Nanobody replacements at a strand and helix site on an isomerase domain protein

A binder at this site has to satisfy the backbone hydrogen-bonding groups of an exposed strand while covering nearby hydrophobic side chains and accommodating the charges among them. The target is a glucosamine/galactosamine-6-phosphate isomerase domain-containing protein from Thiopseudomonas alkaliphila, and the binder is a 126-residue nanobody. All structures and effects on binding here are a model's plausible guesses, computed rather than measured.

Target sequence: MSQVNWQIFTERDACSKALAQALAKQLQAPGLVFLPGGSTPKLMLTQLAQQPTVDWSQVVVSATDERWVAADAESSNFALLSQALPAAQHLDPRQQQSTPEQAVVCWQRAISQQLPSRATVLGMGEDGHFASLFPGMPNLDLVLNSQLPVAGVVATAPSEPKVRLSLNLTAYYQTNWLAVLIFGESKKAILEQALAGNQQLPISHFIQQSPLPITIYWAP

Starting nanobody: EVQLVESGGGLVQPGGSLRLSCAASGRDFSVQIMAWFRQAPGQEREFVAGISVEGGGTLYADSVRGRFTNSRDNSKNTLYLQMNSLRAEDTAVYYCAALAYFIISGDKISSGGDYWGQGTLVTVSS

Folding the sequences together gives this model.
């Protein structure tokens, strides 16, 4: 069974455009979308913002995960997504709370009212993490267990900013459509290790338990 | 305003079964997460079982996994806990909670809720 479908491109521009077009089809109805931060999705977000078929006033964007930093900080995923998709509604994972734990309580409640999402798009790190679910983190087996209810997660990243807000695997799976966007040969090699069954990689658990097909968008 | 009323508690011998009910009222039962908690004398309230909104997952405390089954009937605004193979250590007041939440922060797992019932006593004794 092909739970995973590769969309392989020779150029990052073509890859980003293809994902933006596929995602626009998913956003033809009101709802929530999970989108990653970082540098990888920037071109895709630019092309997504220009899709004429999306009524952005009816779309709520949440980052898949967030750094515990000021909302306007350079490292904020909310800031990146708000700037890229200014016509959408944006849900800030920090929820204006004073602690990360209070934030993820409020955030998980807010997104739960809007599940299933229209789509979940994930990135992947060089260590096989997705969202902020890192190899070796405490209780990783629990947060990756898709049989659990939606939960908020406060994680410590291996690099600054250390404090991260995430959701558990269950939250990302309550969606109509799943995609992964990665670039480069090293990330392709990591994902191939995950497909071959390397259980040390968090992304392996995302693939293995998926209730839906996963489309992987890749370019060198 | 949400009101939660638990029922079905009682005295049962070890190895026996009970089915608890939690009737919700006051507004739409579409609260996001419902859960069962219990509190034995002299102990802190502990998580027993949780259930997400429609299509979500269920969670069981390790001490009850395989013996207890959590379910919900949204048409009746009712949450159920089927308790099988009961043990003396299951003796507690059982509470239903609405707007339950679960947080995993490093080694800590926290849970709670905004609305609570008054509880139903389960006694497992020979």
């Amino acid at each position: 069974m092909s739970q995973v479908n590769w969309q392989i491109f020779t150029e990052r521009d073509a890859c980003s455009k293809a994902l933006a077009q596929a995602l626009a089809k998913q956003l033809q109805a009101p709802g929530l979308v999970f989108l990653p931060g970082g540098s990888t999705p920037k071109l895709m977000l630019t092309q997504l913002a220009q899709q004429p078929t999306v009524d952005w006033s009816q779309v709520v964007v949440s980052a898949t995960d967030e750094r515990w930093v000021a909302a306007d900080a350079e490292s904020s995923n909310f800031a990146l997504l708000s700037q890229a998709l200014p016509a959408a509604q944006h849900l800030d994972p920090r929820q204006q709370q004073s602690t990360p734990e209070q934030a993820v309580v409020c955030w998980q409640r807010a997104i739960s009212q809007q599940l299933p999402s229209r789509a979940t798009v994930l990135g992947m790190g060089e260590d096989g993490h997705f969202a902020s679910l890192f190899p070796g983190m405490p209780n990783l087996d629990l947060v990756l267990n898709s049989q659990l209810p939606v939960a908020g997660v406060v994680a410590t990243a291996p690099s600054e900013p250390k404090v991260r807000l995430s959701l558990n695997l269950t939250a990302y799976y309550q969606t109509n459509w799943l995609a992964v966007l990665i670039f480069g040969e090293s990330k392709k090699a990591i994902l191939e290790q995950a497909l071959a069954g390397n259980q040390q990689l968090p992304i392996s658990h995302f693939i293995q338990q998926s209730p839906l097909p996963i489309t992987i968008y890749w370019a060198p | 305003e949400v009101q939660l009323v638990e029922s079905g508690g009682g005295l049962v011998q070890p190895g026996g079964s009970l089915r608890l009910s939690c009737a919700a009222s006051g507004r739409d039962f579409s609260v996001q997460i419902m859960a069962w908690f219990r509190q034995a004398p002299g102990q802190e309230r502990e998580f027993v079982a949780g259930i997400s909104v429609e299509g979500g997952g269920t969670l069981y405390a390790d001490s009850v996994r395989g013996r207890f089954t959590n379910s919900r009937d949204n048409s009746k605004n009712t949450l159920y806990l089927q308790m099988n193979s009961l043990r003396a250590e299951d003796t507690a007041v059982y509470y239903c909670a609405a707007l339950a939440y679960f947080i995993i922060s490093g080694d800590k797992i926290s849970s709670g809720g905004d609305y609570w019932g008054q509880g139903t006593l389960v006694t497992v004794s020979s």

Numbering is sequential along each chain and follows no antibody scheme. Replacements are always in the binder. Each mutant is built on and compared with the baseline, the best design so far, which at first is the starting nanobody.

The mutant L99F+G106D+D114E alters CDR3. Binder G106 makes backbone hydrogen bonds with target N139 and V154, while target R109 bonds to the backbone of binder L99 and forms a salt bridge with binder D114. In this model, the replacements appear to leave the binder worse at binding the target. No reliable pose emerges. One possibility is that a side chain at position 106 disturbs the close backbone pairing.

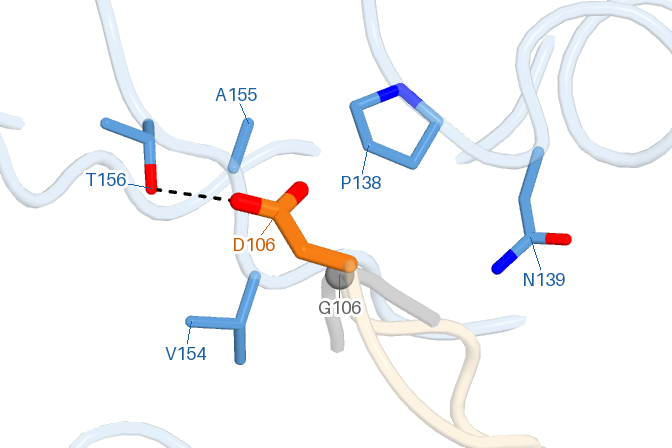
Binder G106D, with the old residue in gray, the new one in orange, and target residues including N139 and V154 in blue. These views use one predicted model apiece and draw its polar contacts as dashes; the text follows the consensus of the predictions, so the two can differ.

L99V+G106K changes two of the same positions, whose backbones bond to target R109, N139 and V154. With this pair, predicted binding weakens sharply. The model cannot place the binder with confidence. Since mutants with either charge at 106 fare poorly, losing glycine may matter more than charge, although both also replace binder L99.

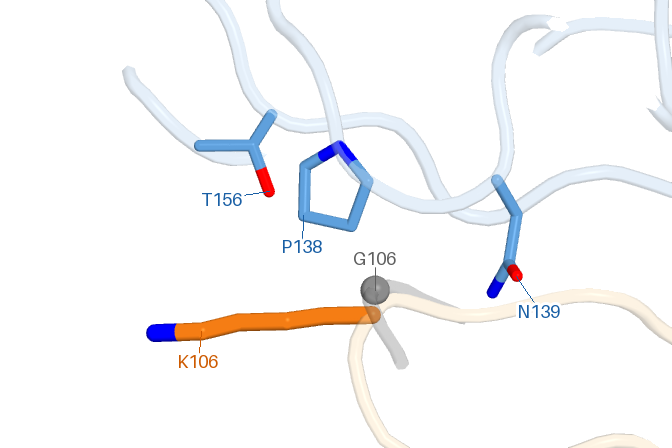
Binder G106K beside target P138, N139 and T156.

G50D+D114T replaces a CDR2 glycine that grazes target P149 and the aspartate paired with target R109. Predicted affinity after these replacements is essentially unchanged. Binder D50 takes over the salt bridge, and T114 makes no lasting contact. The pose shifts, bringing binder I33 against target V105, C106 and R109 while CDR2 loses contacts with target Q147, L148 and P149. Gains and losses plausibly cancel, and the baseline stays.

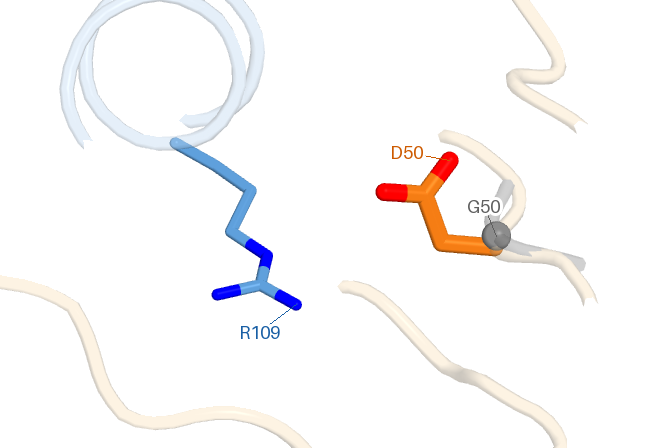
Binder G50D and target R109, with the old binder laid onto the new pose.

In S52F+S105G+D107R, the original S52 touches target P149 and bonds to the backbone of target V150. Binder S105 bonds to target E101 and touches target V154, and the backbone of binder D107 bonds to target N139. The computed effect on binding is strongly detrimental. The pose is uncertain, but losing both serine hydroxyls could be costly.

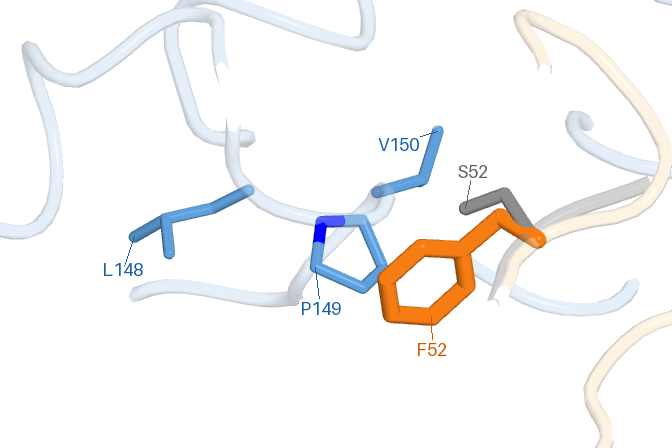
Binder S52F near target L148, P149 and V150, with the mutant laid onto the earlier pose.

I104R+G106R replaces the glycine bonded to target N139 and V154, along with an isoleucine that lies against target N139, L142 and V143 and pairs its backbone with target G152 and V154. In this model, the two arginines appear to leave the binder much worse at binding. No dependable arrangement is found. Long, charged side chains probably suit this close, partly hydrophobic surface poorly.

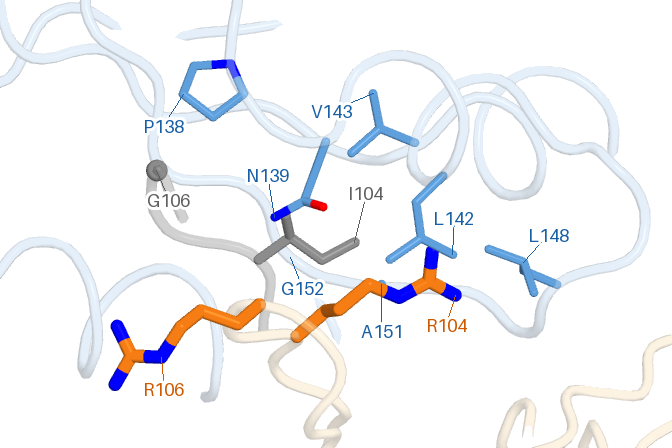
Binder I104R+G106R laid onto the earlier pose, near target N139, L142, V143 and G152.

D107P+I109V changes the aspartate whose backbone bonds to target N139 and the isoleucine resting on target L142. With these replacements, modelled binding holds steady. Binder P107 keeps the bond and adds contact with target P138, but the shorter V109 only brushes target L142, and binder T58 loses its backbone bond to target Q147. The trade seems even, and neither replacement is kept.

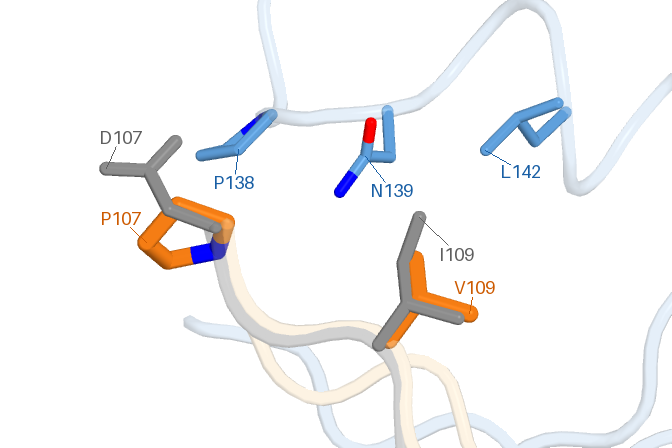
Binder D107P+I109V with target P138, N139 and L142.

T58M+I109H replaces that threonine, paired with target Q147, and the same isoleucine on target L142. Expected affinity after this change is reduced. Binder M58 has no stable contact, and H109 scarcely reaches the leucine. In the shifted pose, target P149 gains binder I33 but loses binder S52, L59 and F102. Polar histidine may cover leucine less well, though either replacement could cause the shift.

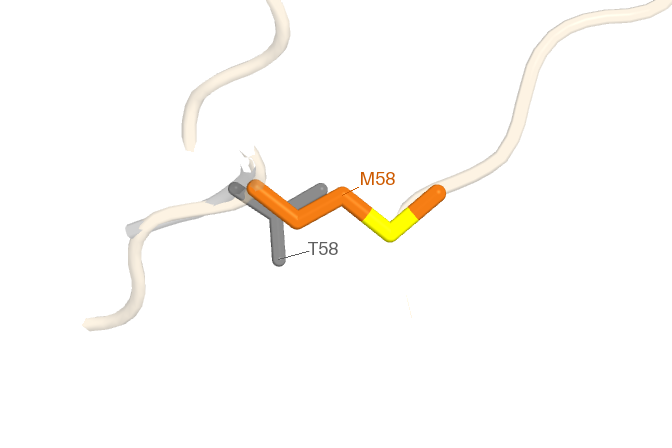
Binder T58M, with the old binder laid onto the new pose and no target residue close enough to draw.

In F102L+S105T, the original phenylalanine touches target P149 and pairs its backbone with target G152, while the serine contacts target E101 and V154. The predicted effect on binding is neutral, so the baseline stands. The contacts with target G152 and V154 survive, while these residues release target P149 and E101, and the bond from binder T58 is lost. This suggests that the CDR3 backbone pairing matters more than these particular side chains.

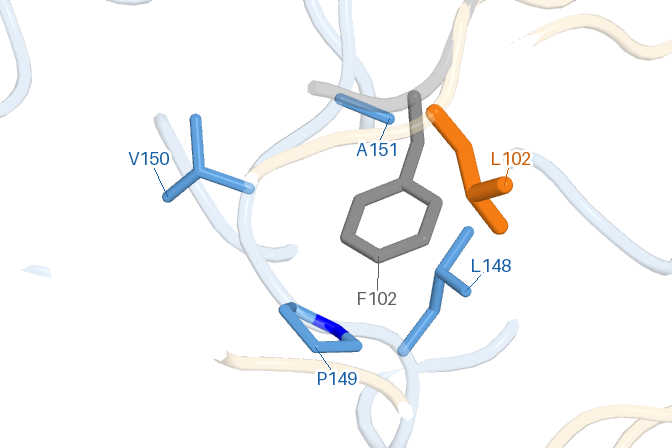
Binder F102L with target L148, P149, V150 and A151.

I103L+G106R alters an isoleucine on target V105 and the glycine bonded to target N139 and V154. In this model, the pair appears to leave the binder far worse at binding, with no trustworthy pose. Every mutant that replaces binder G106 fares badly, which points to a need for glycine, although all introduce a charge there and carry other replacements.

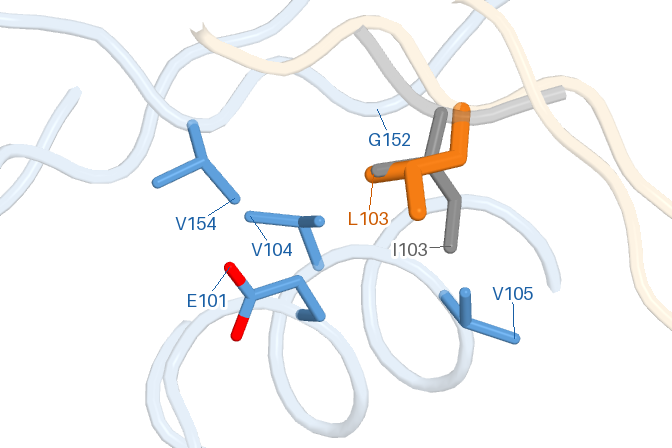
Binder I103L among target E101, V104, V105, G152 and V154.

Q32L+I103R+S105W changes a CDR1 glutamine that skims target Q113, the isoleucine on target V105, and the serine against target E101 and V154. With these replacements, computed binding weakens. The binder's placement is unresolved, so crowding by two bulky CDR3 side chains is only a possible explanation.

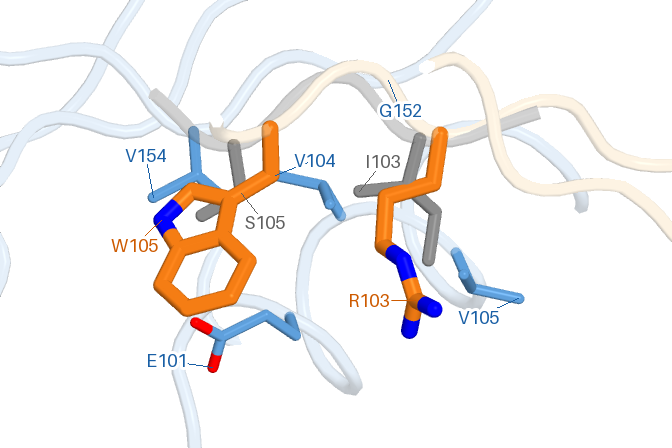
Binder I103R+S105W with target E101, V104, V105, G152 and V154.

Y101W+I103T replaces two residues lying against target V105, with the tyrosine also touching target R109. Predicted affinity after this pair is greatly improved, and the mutant becomes the baseline. Binder W101 keeps both contacts, while T103 touches target V104, V105 and G152. The pose shifts: target P149 now meets binder Q32 and I33 instead of S52 and L59, binder L59 reaches target L142, and binder T58 loses its backbone bond. The smaller threonine may fit better between helix and strand, but its contribution is not isolated.

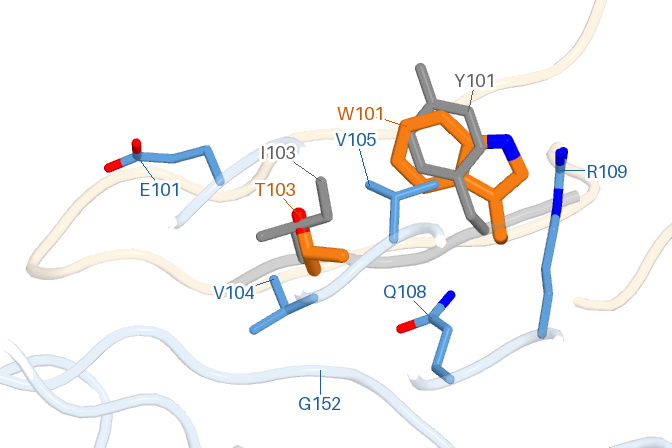
Binder Y101W+I103T with target residues including V104, V105, R109 and G152.

In Q32E+I104V+D107H, the outgoing glutamine rests on target P149, the isoleucine lies against target N139, L142 and V143, and the aspartate now only grazes target P138 and N139. The modelled effect on binding is favorable, and all three carry forward. Binder E32 stays on target P149, while binder H107 lies against target P138 and bonds through its backbone to target N139. Binder V104 keeps the strand pairing but gives up target L142, which binder F102 now covers. The gain may come from this repacking or from the histidine ring meeting proline.

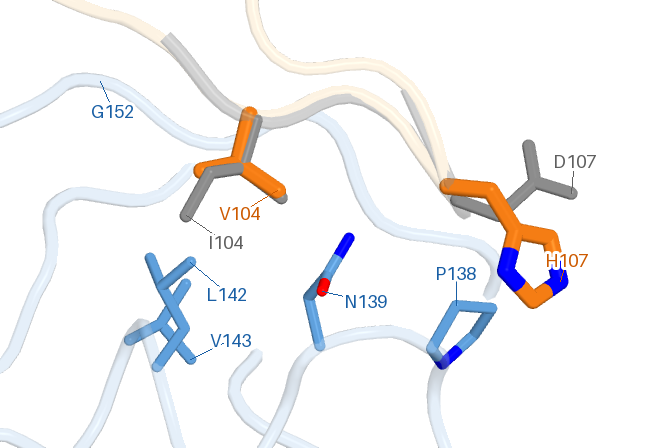
Binder I104V+D107H with target P138, N139, L142, V143 and G152.

W101Y+S111G restores tyrosine where tryptophan now touches only target V105, and replaces a serine with no persistent target contact. In this model, the pair appears to leave the binder better at binding, and it becomes the baseline. Binder Y101 reaches both target V105 and R109, while binder G111 still has no regular partner. Renewed contact with the arginine may help, as may a change in loop flexibility.

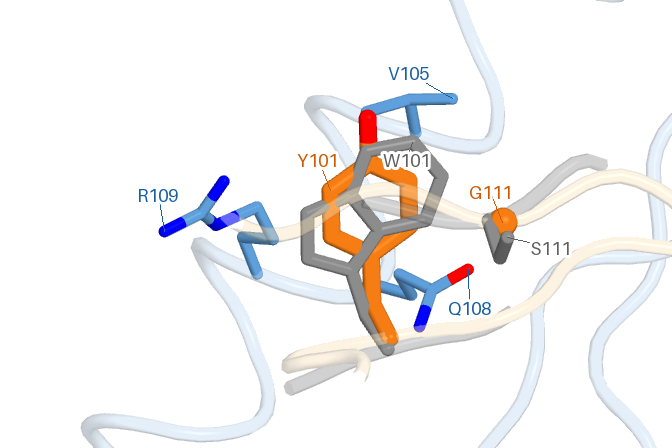
Binder W101Y+S111G with target V105, Q108 and R109.

S52R+L59H+I109F replaces a serine bonded to the backbone of target Q147, a leucine against target L142 and L148, and the isoleucine on target L142. With these replacements, predicted binding weakens greatly. Binder R52 lies against target Q147 and P149, and binder F109 still covers target L142, but binder H59 loses steady contact. Hydrogen bonds from binder R65 to target N139 and from binder F102 to target Q108 also disappear. Losing hydrophobic contact at position 59 is a likely contributor.

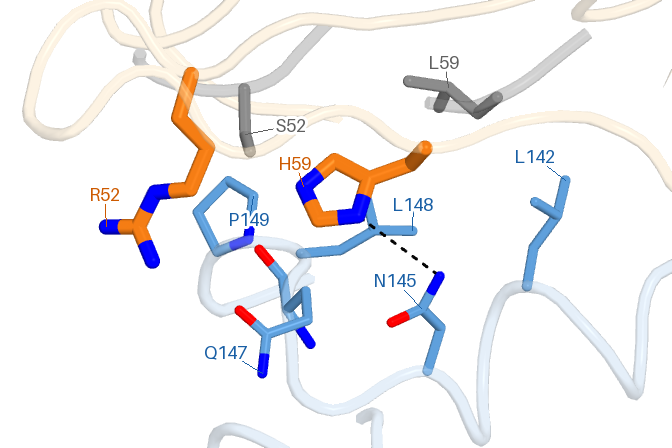
Binder S52R+L59H with target L142, N145, Q147, L148 and P149.

The best design overall is Q32E+I103T+I104V+D107H+S111G. It has a confidently modelled interface and is predicted to bind far better than the start.

Final nanobody: EVQLVESGGGLVQPGGSLRLSCAASGRDFSVEIMAWFRQAPGQEREFVAGISVEGGGTLYADSVRGRFTNSRDNSKNTLYLQMNSLRAEDTAVYYCAALAYFTVSGHKISGGGDYWGQGTLVTVSS

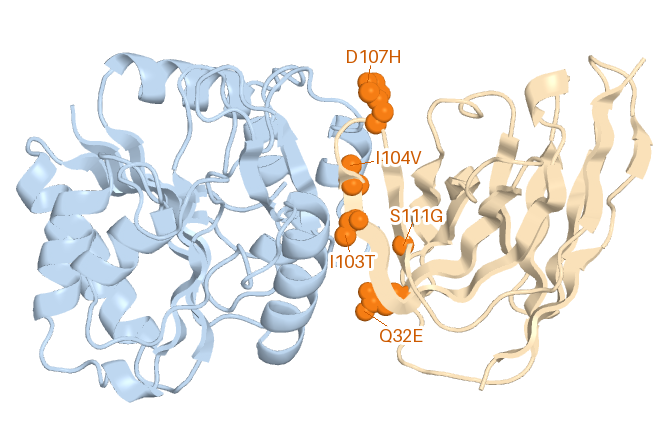
The final complex, with the target in pale blue, the binder in pale orange, and side chains that differ from the start as orange spheres.

The predictions favor a CDR3 whose backbone at positions 104 and 106 pairs with target G152 and V154, using a compact hydrophobic residue at 104 and glycine at 106. Facing the target helix, they favor tyrosine at binder position 101, threonine at 103 and a small hydroxyl side chain at 105. Binder H107 suits target P138, and hydrophobic binder residues at 33, 59, 102 and 109 cover target L142, L148 and P149. Because the replacements come in groups, these individual preferences remain inferences. The predictions argue against charged side chains at binder positions 104 and 106, bulky ones at 103 and 105, and polar replacements for binder L59 and I109.